Client: The target is a bacterial acylphosphatase: MQDGPRTSLQARIQGRVQGVGFRFFVLREARGLGLTGTVANRPDGSVEVKAAGGREALEELLGRLRRGPTLSRVDHVEVQWDIPLPDMSEFTIEF

The starting nanobody, numbered sequentially along the chain, is: QVQLQESGGGLVQAGGSLRLSCAASGNSFSSDDVGWYRQAPGKEREFVAAILDGNITFYADSVKGRFTISRDNAKNTVYLQMNSLKPEDTAVYYCASDYGKYWGQGTQVTVSS

The predicted pose of the binder on its target:
């Protein structure tokens, strides 16, 4: 029997989002929402978030990503829902 | 609502060390994060280091291995130990909480060659 649906998203955040504490912001917000996953800087200057958990919590995370921390400027957020992610027990920063 | 006060800046020779302190007052538990940022003349303010929940630390690549952030929960104070200082570390250093929403006034660090 399936438990209730678990869902996931992958977001790519573009703008002034590296060197401003964005990954740290995402880590705290995602952990506070009970989500698992990862956040990483990408070489093109974007930040990539992969998150799994409840739909309502993921939607809340996405809204927070669109705002970002104070020093950031979020120009664009590309989102893909329902992507396969490995089972993860926590939210971490990838390097 | 959170008031932050930096101290410990000054003039130091290249290769030297300084320890910055950030004391928080007011409602310090409204945010679990404390970070250090810096701004050199003519440059944008940049992230240096942060500590979450007193345990989890994160550093900018330019300072990793040389700087250490730590927290003394009993004193509600966060420290930045800066070792092996270089002239390019010269900047005003700011303590911030809540992802840069609350800032201190800054403390000058000058590293001479």
């Amino acid at each position: 029997m399936q438990d209730g649906p678990r869902t996931s998203l992958q977001a790519r955040i573009q703008g002034r989002v590296q060197g401003v504490g964005f990954r740290f912001f995402v880590l705290r917000e995602a952990r506070g929402l009970g989500l698992t996953g990862t956040v990483a800087n990408r070489p093109d200057g974007s930040v990539e978030v992969k998150a799994a958990g409840g739909r309502e919590a993921l939607e809340e995370l996405l809204g927070r990503l669109r705002r970002g921390p104070t020093l950031s400027r979020v120009d664009h957020v590309e989102v893909q829902w329902d992507i396969p992610l490995p089972d993860m027990s926590e939210f971490t920063i990838e390097f | 609502q959170v008031q932050l006060q930096e101290s410990g800046g000054g003039l130091v020779q290249a290769g030297g060390s300084l320890r910055l302190s950030c004391a928080a007052s007011g409602n310090s538990f409204s945010s679990d994060d404390v970070g250090w940022y810096r701004q050199a003349p003519g440059k944008e303010r940049e992230f240096v280091a942060a500590i979450l929940d007193g345990n989890i630390t994160f550093y900018a690549d330019s300072v990793k291995g040389r700087f250490t952030i730590s927290r003394d929960n009993a004193k509600n104070t966060v420290y930045l130990q800066m070792n092996s200082l270089k002239p390019e570390d010269t900047a005003v250093y700011y303590c911030a909480s809540d992802y840069g929403k609350y800032w201190g006034q800054g403390t000058q660090v000058t590293v001479s060659s």

Consultant: Every structure and outcome here is a computed prediction, not a measurement.

Client: What happens on changing the binder's tyrosine 99 to phenylalanine, in CDR3?

Consultant: Tyr99 rests against the target's Phe25 and Arg28 and hydrogen-bonds to Arg28 and Glu29. Predicted affinity rises sharply, and this mutant becomes the baseline. Phe99 gives up those hydrogen bonds but adds contact with Phe24 and Pro69, and its backbone bonds to Thr70. Without the hydroxyl, the ring probably settles better among these nonpolar groups.

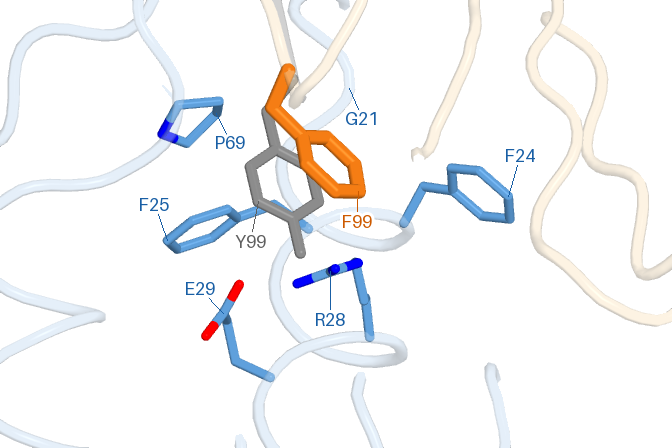
Tyrosine 99 to phenylalanine, with the old side chain gray, the new one orange, and target residues including Phe24, Phe25 and Arg28 blue. These views use one predicted model apiece and draw its polar contacts as dashes; the text goes by what most predictions agree on, which may be fewer bonds.

Client: And the binder's leucine 52 to serine, in CDR2?

Consultant: Leu52 lies against the target's Phe24 and Arg28. The substitution is predicted to be beneficial and joins the baseline. Ser52 keeps only Arg28, while the binder's Asp53 gains a salt bridge to that arginine. A smaller side chain may let the loop approach it more easily.

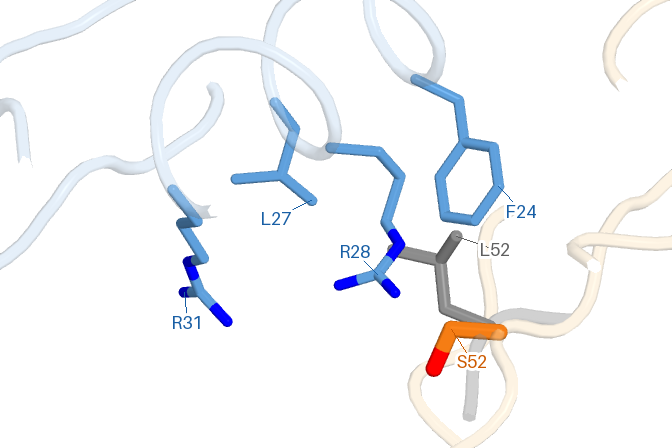
Leucine 52 to serine, beside target Phe24 and Arg28.

Client: What about phenylalanine 99 to glutamine?

Consultant: The binder's ring touches target Phe24, Phe25, Arg28 and Pro69. This mutant underperforms the baseline in silico. The nanobody docks differently, and Gln99 finds no lasting contact, suggesting that a flexible polar side chain cannot anchor the loop here.

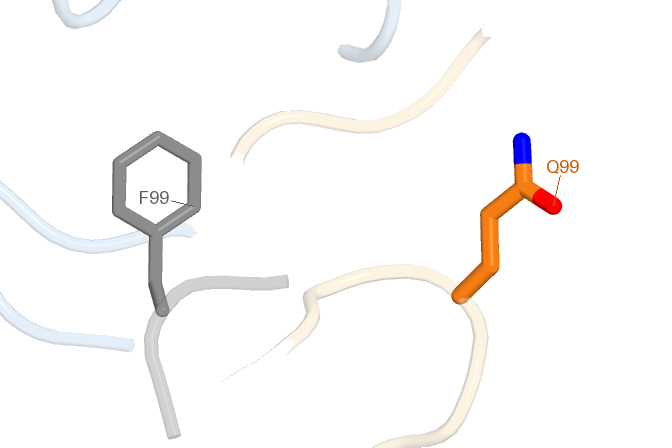
Phenylalanine 99 to glutamine, with the old binder superimposed on the new pose and no target residue near enough to draw.

Client: How does the binder's phenylalanine 58 to leucine fare?

Consultant: Phe58, in CDR2, meets the target's Arg23, Phe24, Ile93 and Phe95. Predicted affinity falls steeply. Leu58 reaches the same residues, so the contacts alone do not explain it. Perhaps a flat aromatic ring fits this surface more closely than a branched chain.

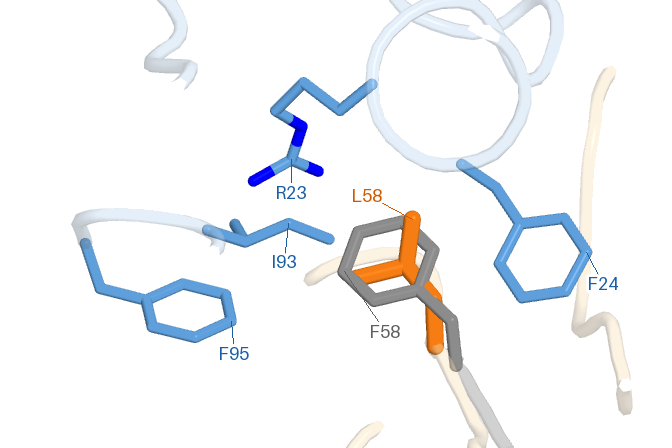
Phenylalanine 58 to leucine, among target Arg23, Phe24, Ile93 and Phe95.

Client: Suppose we change phenylalanine 99 to valine.

Consultant: That removes the binder's ring from beside target Phe24, Phe25 and Pro69. By the model, the mutant is far less likely to bind. The pose changes and Val99 has no stable partner. Valine is hydrophobic, but probably too short to span the patch.

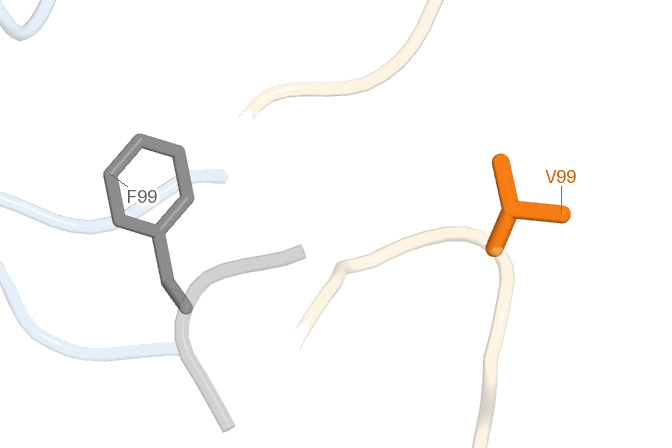
Phenylalanine 99 to valine, with the old binder overlaid on the new pose and no target residue within drawing range.

Client: And phenylalanine 99 to tryptophan?

Consultant: Here the binder's ring against target Phe24, Phe25, Arg28 and Pro69 becomes larger. The substitution is predicted to be strongly deleterious. No reliable docking arrangement emerges, so contacts cannot be assigned, but the indole may be too bulky.

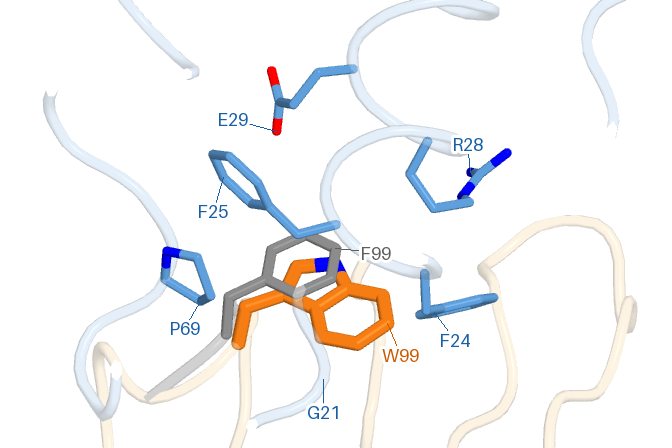
Phenylalanine 99 to tryptophan, placed on the earlier pose near target Phe24, Phe25, Arg28 and Pro69.

Client: What of phenylalanine 99 to tyrosine, now that the binder has Ser52?

Consultant: This returns a hydroxyl to the ring beside target Phe24, Phe25, Arg28 and Pro69. Predicted affinity falls below the baseline's. Tyr99 keeps the contacts of phenylalanine, but the binder's Gly100 loses its backbone hydrogen bond to target Thr70. Accommodating the hydroxyl may nudge the loop out of place.

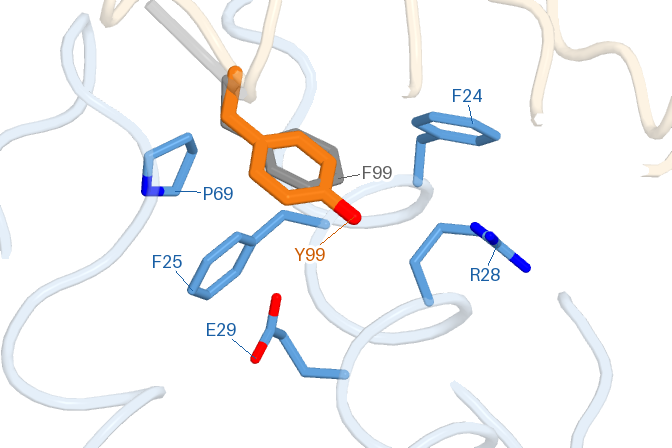
Phenylalanine 99 to tyrosine, near target Phe24, Phe25, Arg28, Glu29 and Pro69.

Client: How about the binder's aspartate 53 to isoleucine?

Consultant: Asp53, in CDR2, forms a salt bridge with target Arg28. In silico, the mutant underperforms. Ile53 only grazes the arginine, and the bond from binder Gly100 to target Thr70 also disappears. Isoleucine seems to offer nothing in return for these losses.

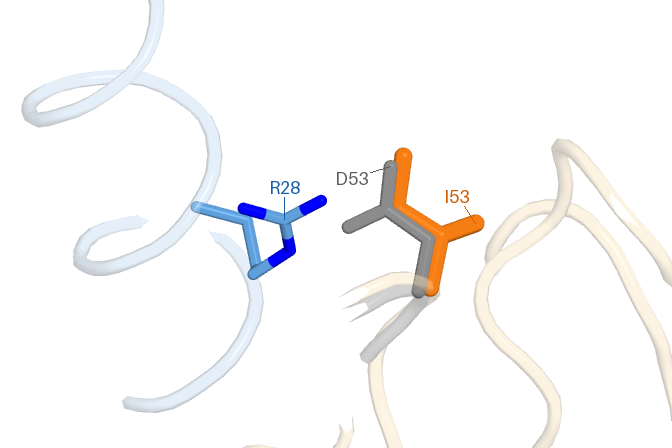
Aspartate 53 to isoleucine, beside target Arg28.

Client: What does phenylalanine 58 to methionine do?

Consultant: The binder's Phe58 nestles among target Arg23, Phe24, Ile93 and Phe95. The model makes this mutant much less likely to bind. Met58 loses Phe95 while keeping the others. As with leucine, hydrophobicity without the ring's shape appears insufficient.

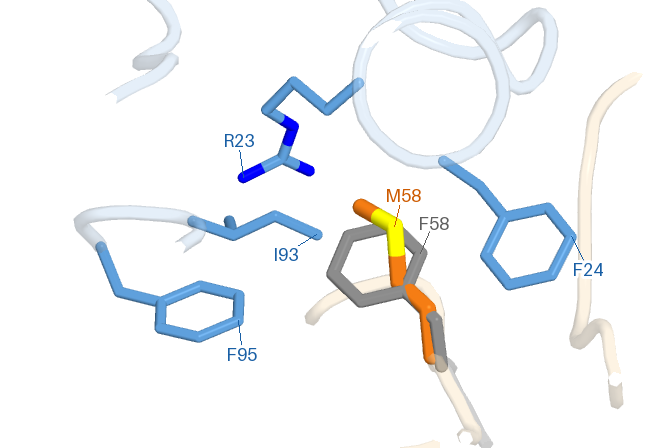
Phenylalanine 58 to methionine, among target Arg23, Phe24, Ile93 and Phe95.

Client: And the binder's aspartate 33 to tyrosine, in CDR1?

Consultant: Asp33 touches the target's Phe24 and Arg28, pairing with the arginine's charge. Predicted affinity drops heavily, and the complex cannot be placed with confidence. Losing the salt bridge, adding bulk, or both could be responsible.

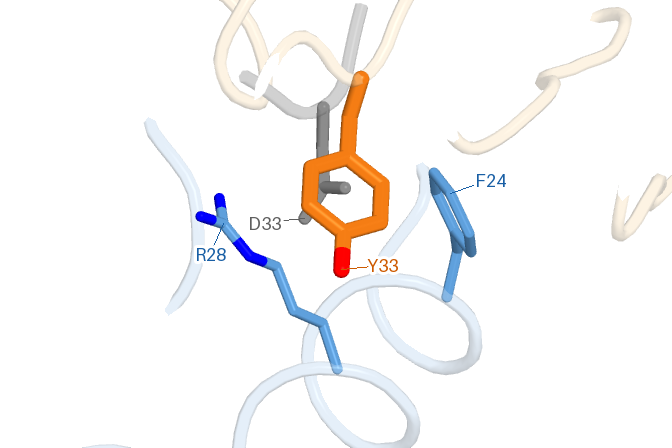
Aspartate 33 to tyrosine, with target Phe24 and Arg28.

Client: What follows from the binder's glycine 100 to proline?

Consultant: Gly100, in CDR3, hydrogen-bonds through its backbone to target Thr70. This substitution is predicted to be highly deleterious. The nanobody shifts to another pose, where Pro100 holds no persistent contact. Proline lacks a backbone NH and restricts bending, either of which could disrupt the loop's fit.

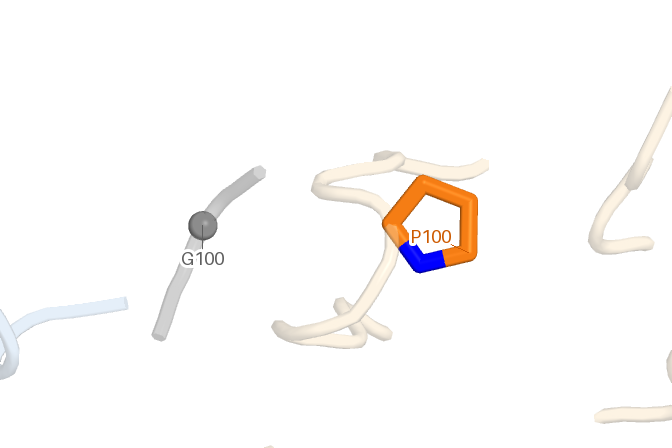
Glycine 100 to proline, with the old binder superimposed on the new pose and no target residue close enough to show.

Client: What about phenylalanine 99 to arginine?

Consultant: A charged chain replaces the binder's ring next to target Phe24, Phe25, Arg28 and Pro69. The mutant underperforms badly in silico. It docks differently, with Arg99 making no consistent contact. A positive charge probably suits neither the nonpolar patch nor the nearby Arg28.

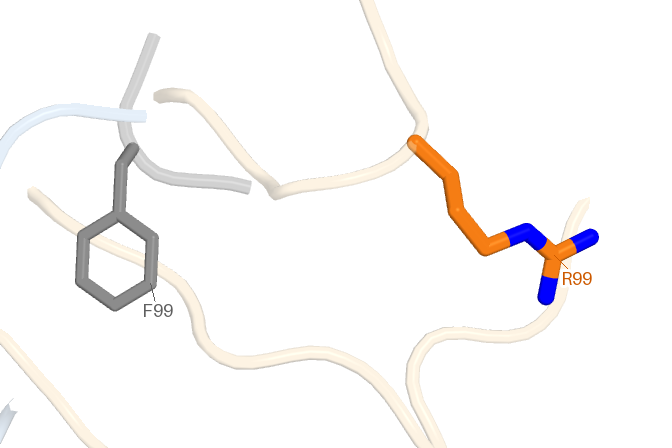
Phenylalanine 99 to arginine, with the old binder overlaid on the new pose and no target residue near enough to appear.

Client: And aspartate 53 to proline?

Consultant: This removes the binder's Asp53 salt bridge to target Arg28. Predicted affinity rises greatly, making this mutant the baseline. Pro53 hardly brushes Arg28, much like isoleucine, so its contacts do not account for the gain. Proline may stiffen CDR2 in a favorable shape, and the salt bridge appears dispensable.

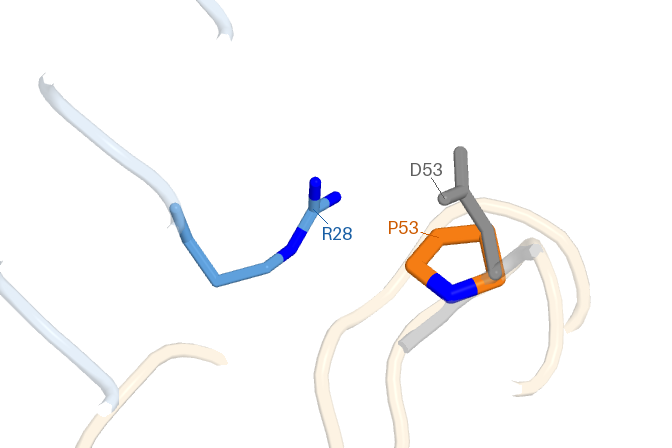
Aspartate 53 to proline, beside target Arg28.

Client: How does phenylalanine 58 to tryptophan compare?

Consultant: The binder's Phe58 sits against target Arg23, Phe24, Ile93 and Phe95. With tryptophan, binding is far less likely by the model, which finds no dependable pose. Together with leucine and methionine, this suggests that the site needs both the size and the shape of phenylalanine.

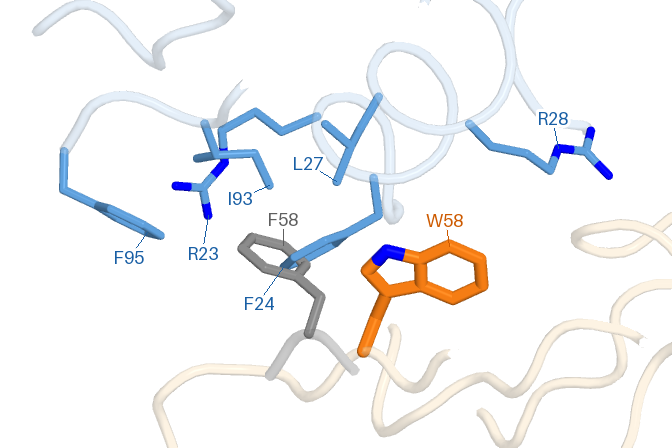
Phenylalanine 58 to tryptophan, near target Arg23, Phe24, Ile93 and Phe95.

Client: What about glycine 100 to threonine?

Consultant: The binder's Gly100 meets target Thr70 through a backbone hydrogen bond. Predicted affinity falls a long way. Thr100 touches and hydrogen-bonds to Thr70, but binder Phe99 loses both its contact with target Pro69 and its backbone-to-backbone bond with Thr70. Given the proline result too, the loop probably needs glycine's small size or flexibility.

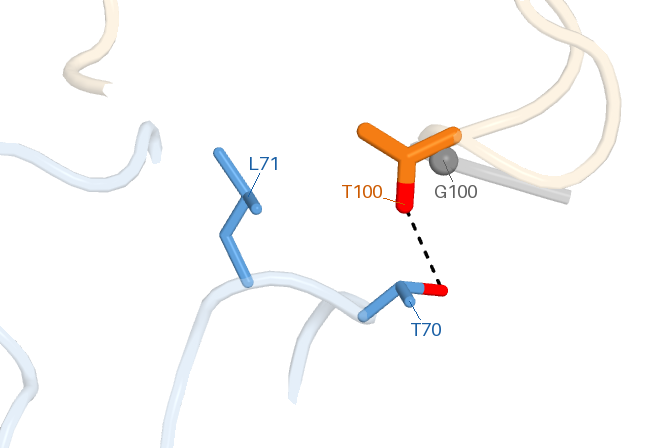
Glycine 100 to threonine, beside target Thr70 and Leu71.

Client: And the binder's isoleucine 56 to valine?

Consultant: Ile56, in CDR2, only skims the target's Phe24, Leu27 and Arg31. The substitution is predicted to be neutral, and the baseline stays. Val56 makes the same glancing contacts, so the missing methyl group probably contributes little.

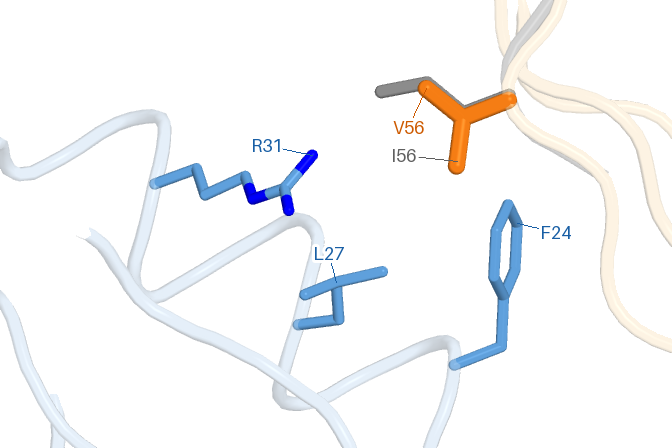
Isoleucine 56 to valine, near target Phe24, Leu27 and Arg31.

Client: Which design comes out best overall?

Consultant: The one carrying Phe99, Ser52 and Pro53. It far outperforms the start in silico, with a confidently modelled interface.

Its sequence is: QVQLQESGGGLVQAGGSLRLSCAASGNSFSSDDVGWYRQAPGKEREFVAAISPGNITFYADSVKGRFTISRDNAKNTVYLQMNSLKPEDTAVYYCASDFGKYWGQGTQVTVSS

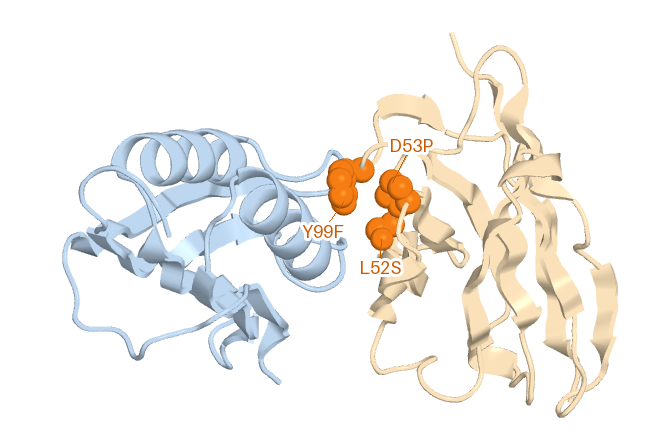
The whole final complex, with the target pale blue, the binder pale orange, and side chains that differ from the start as orange spheres.

Client: So what does this target want from a binder?

Consultant: The predictions favor phenylalanine at binder positions 58 and 99, flanking the target's helical Phe24. Phe58 also covers target Arg23, Ile93 and Phe95, while Phe99 covers Phe25, Arg28 and Pro69. Glycine is favored at 100, where it joins Phe99 in backbone bonding to target Thr70. Around target Arg28, the preferred binder residues are an acidic Asp33, a small Ser52 and a rigid Pro53. Position 56 accepts isoleucine or valine.

The framework also contributes modelled contacts, though no mutant probes them. Binder Tyr37, Arg45 and Trp103 surround target Leu71, Glu44 pairs with target Arg16, and Phe47 lies along target Gly19 to Gly21.

The predictions argue against aliphatic or larger replacements for either phenylalanine, polar or charged groups at 99, tyrosine at 33, isoleucine at 53, and proline or threonine at 100. On this surface, they appear to reward close fit and loop shape more than extra polar bonds.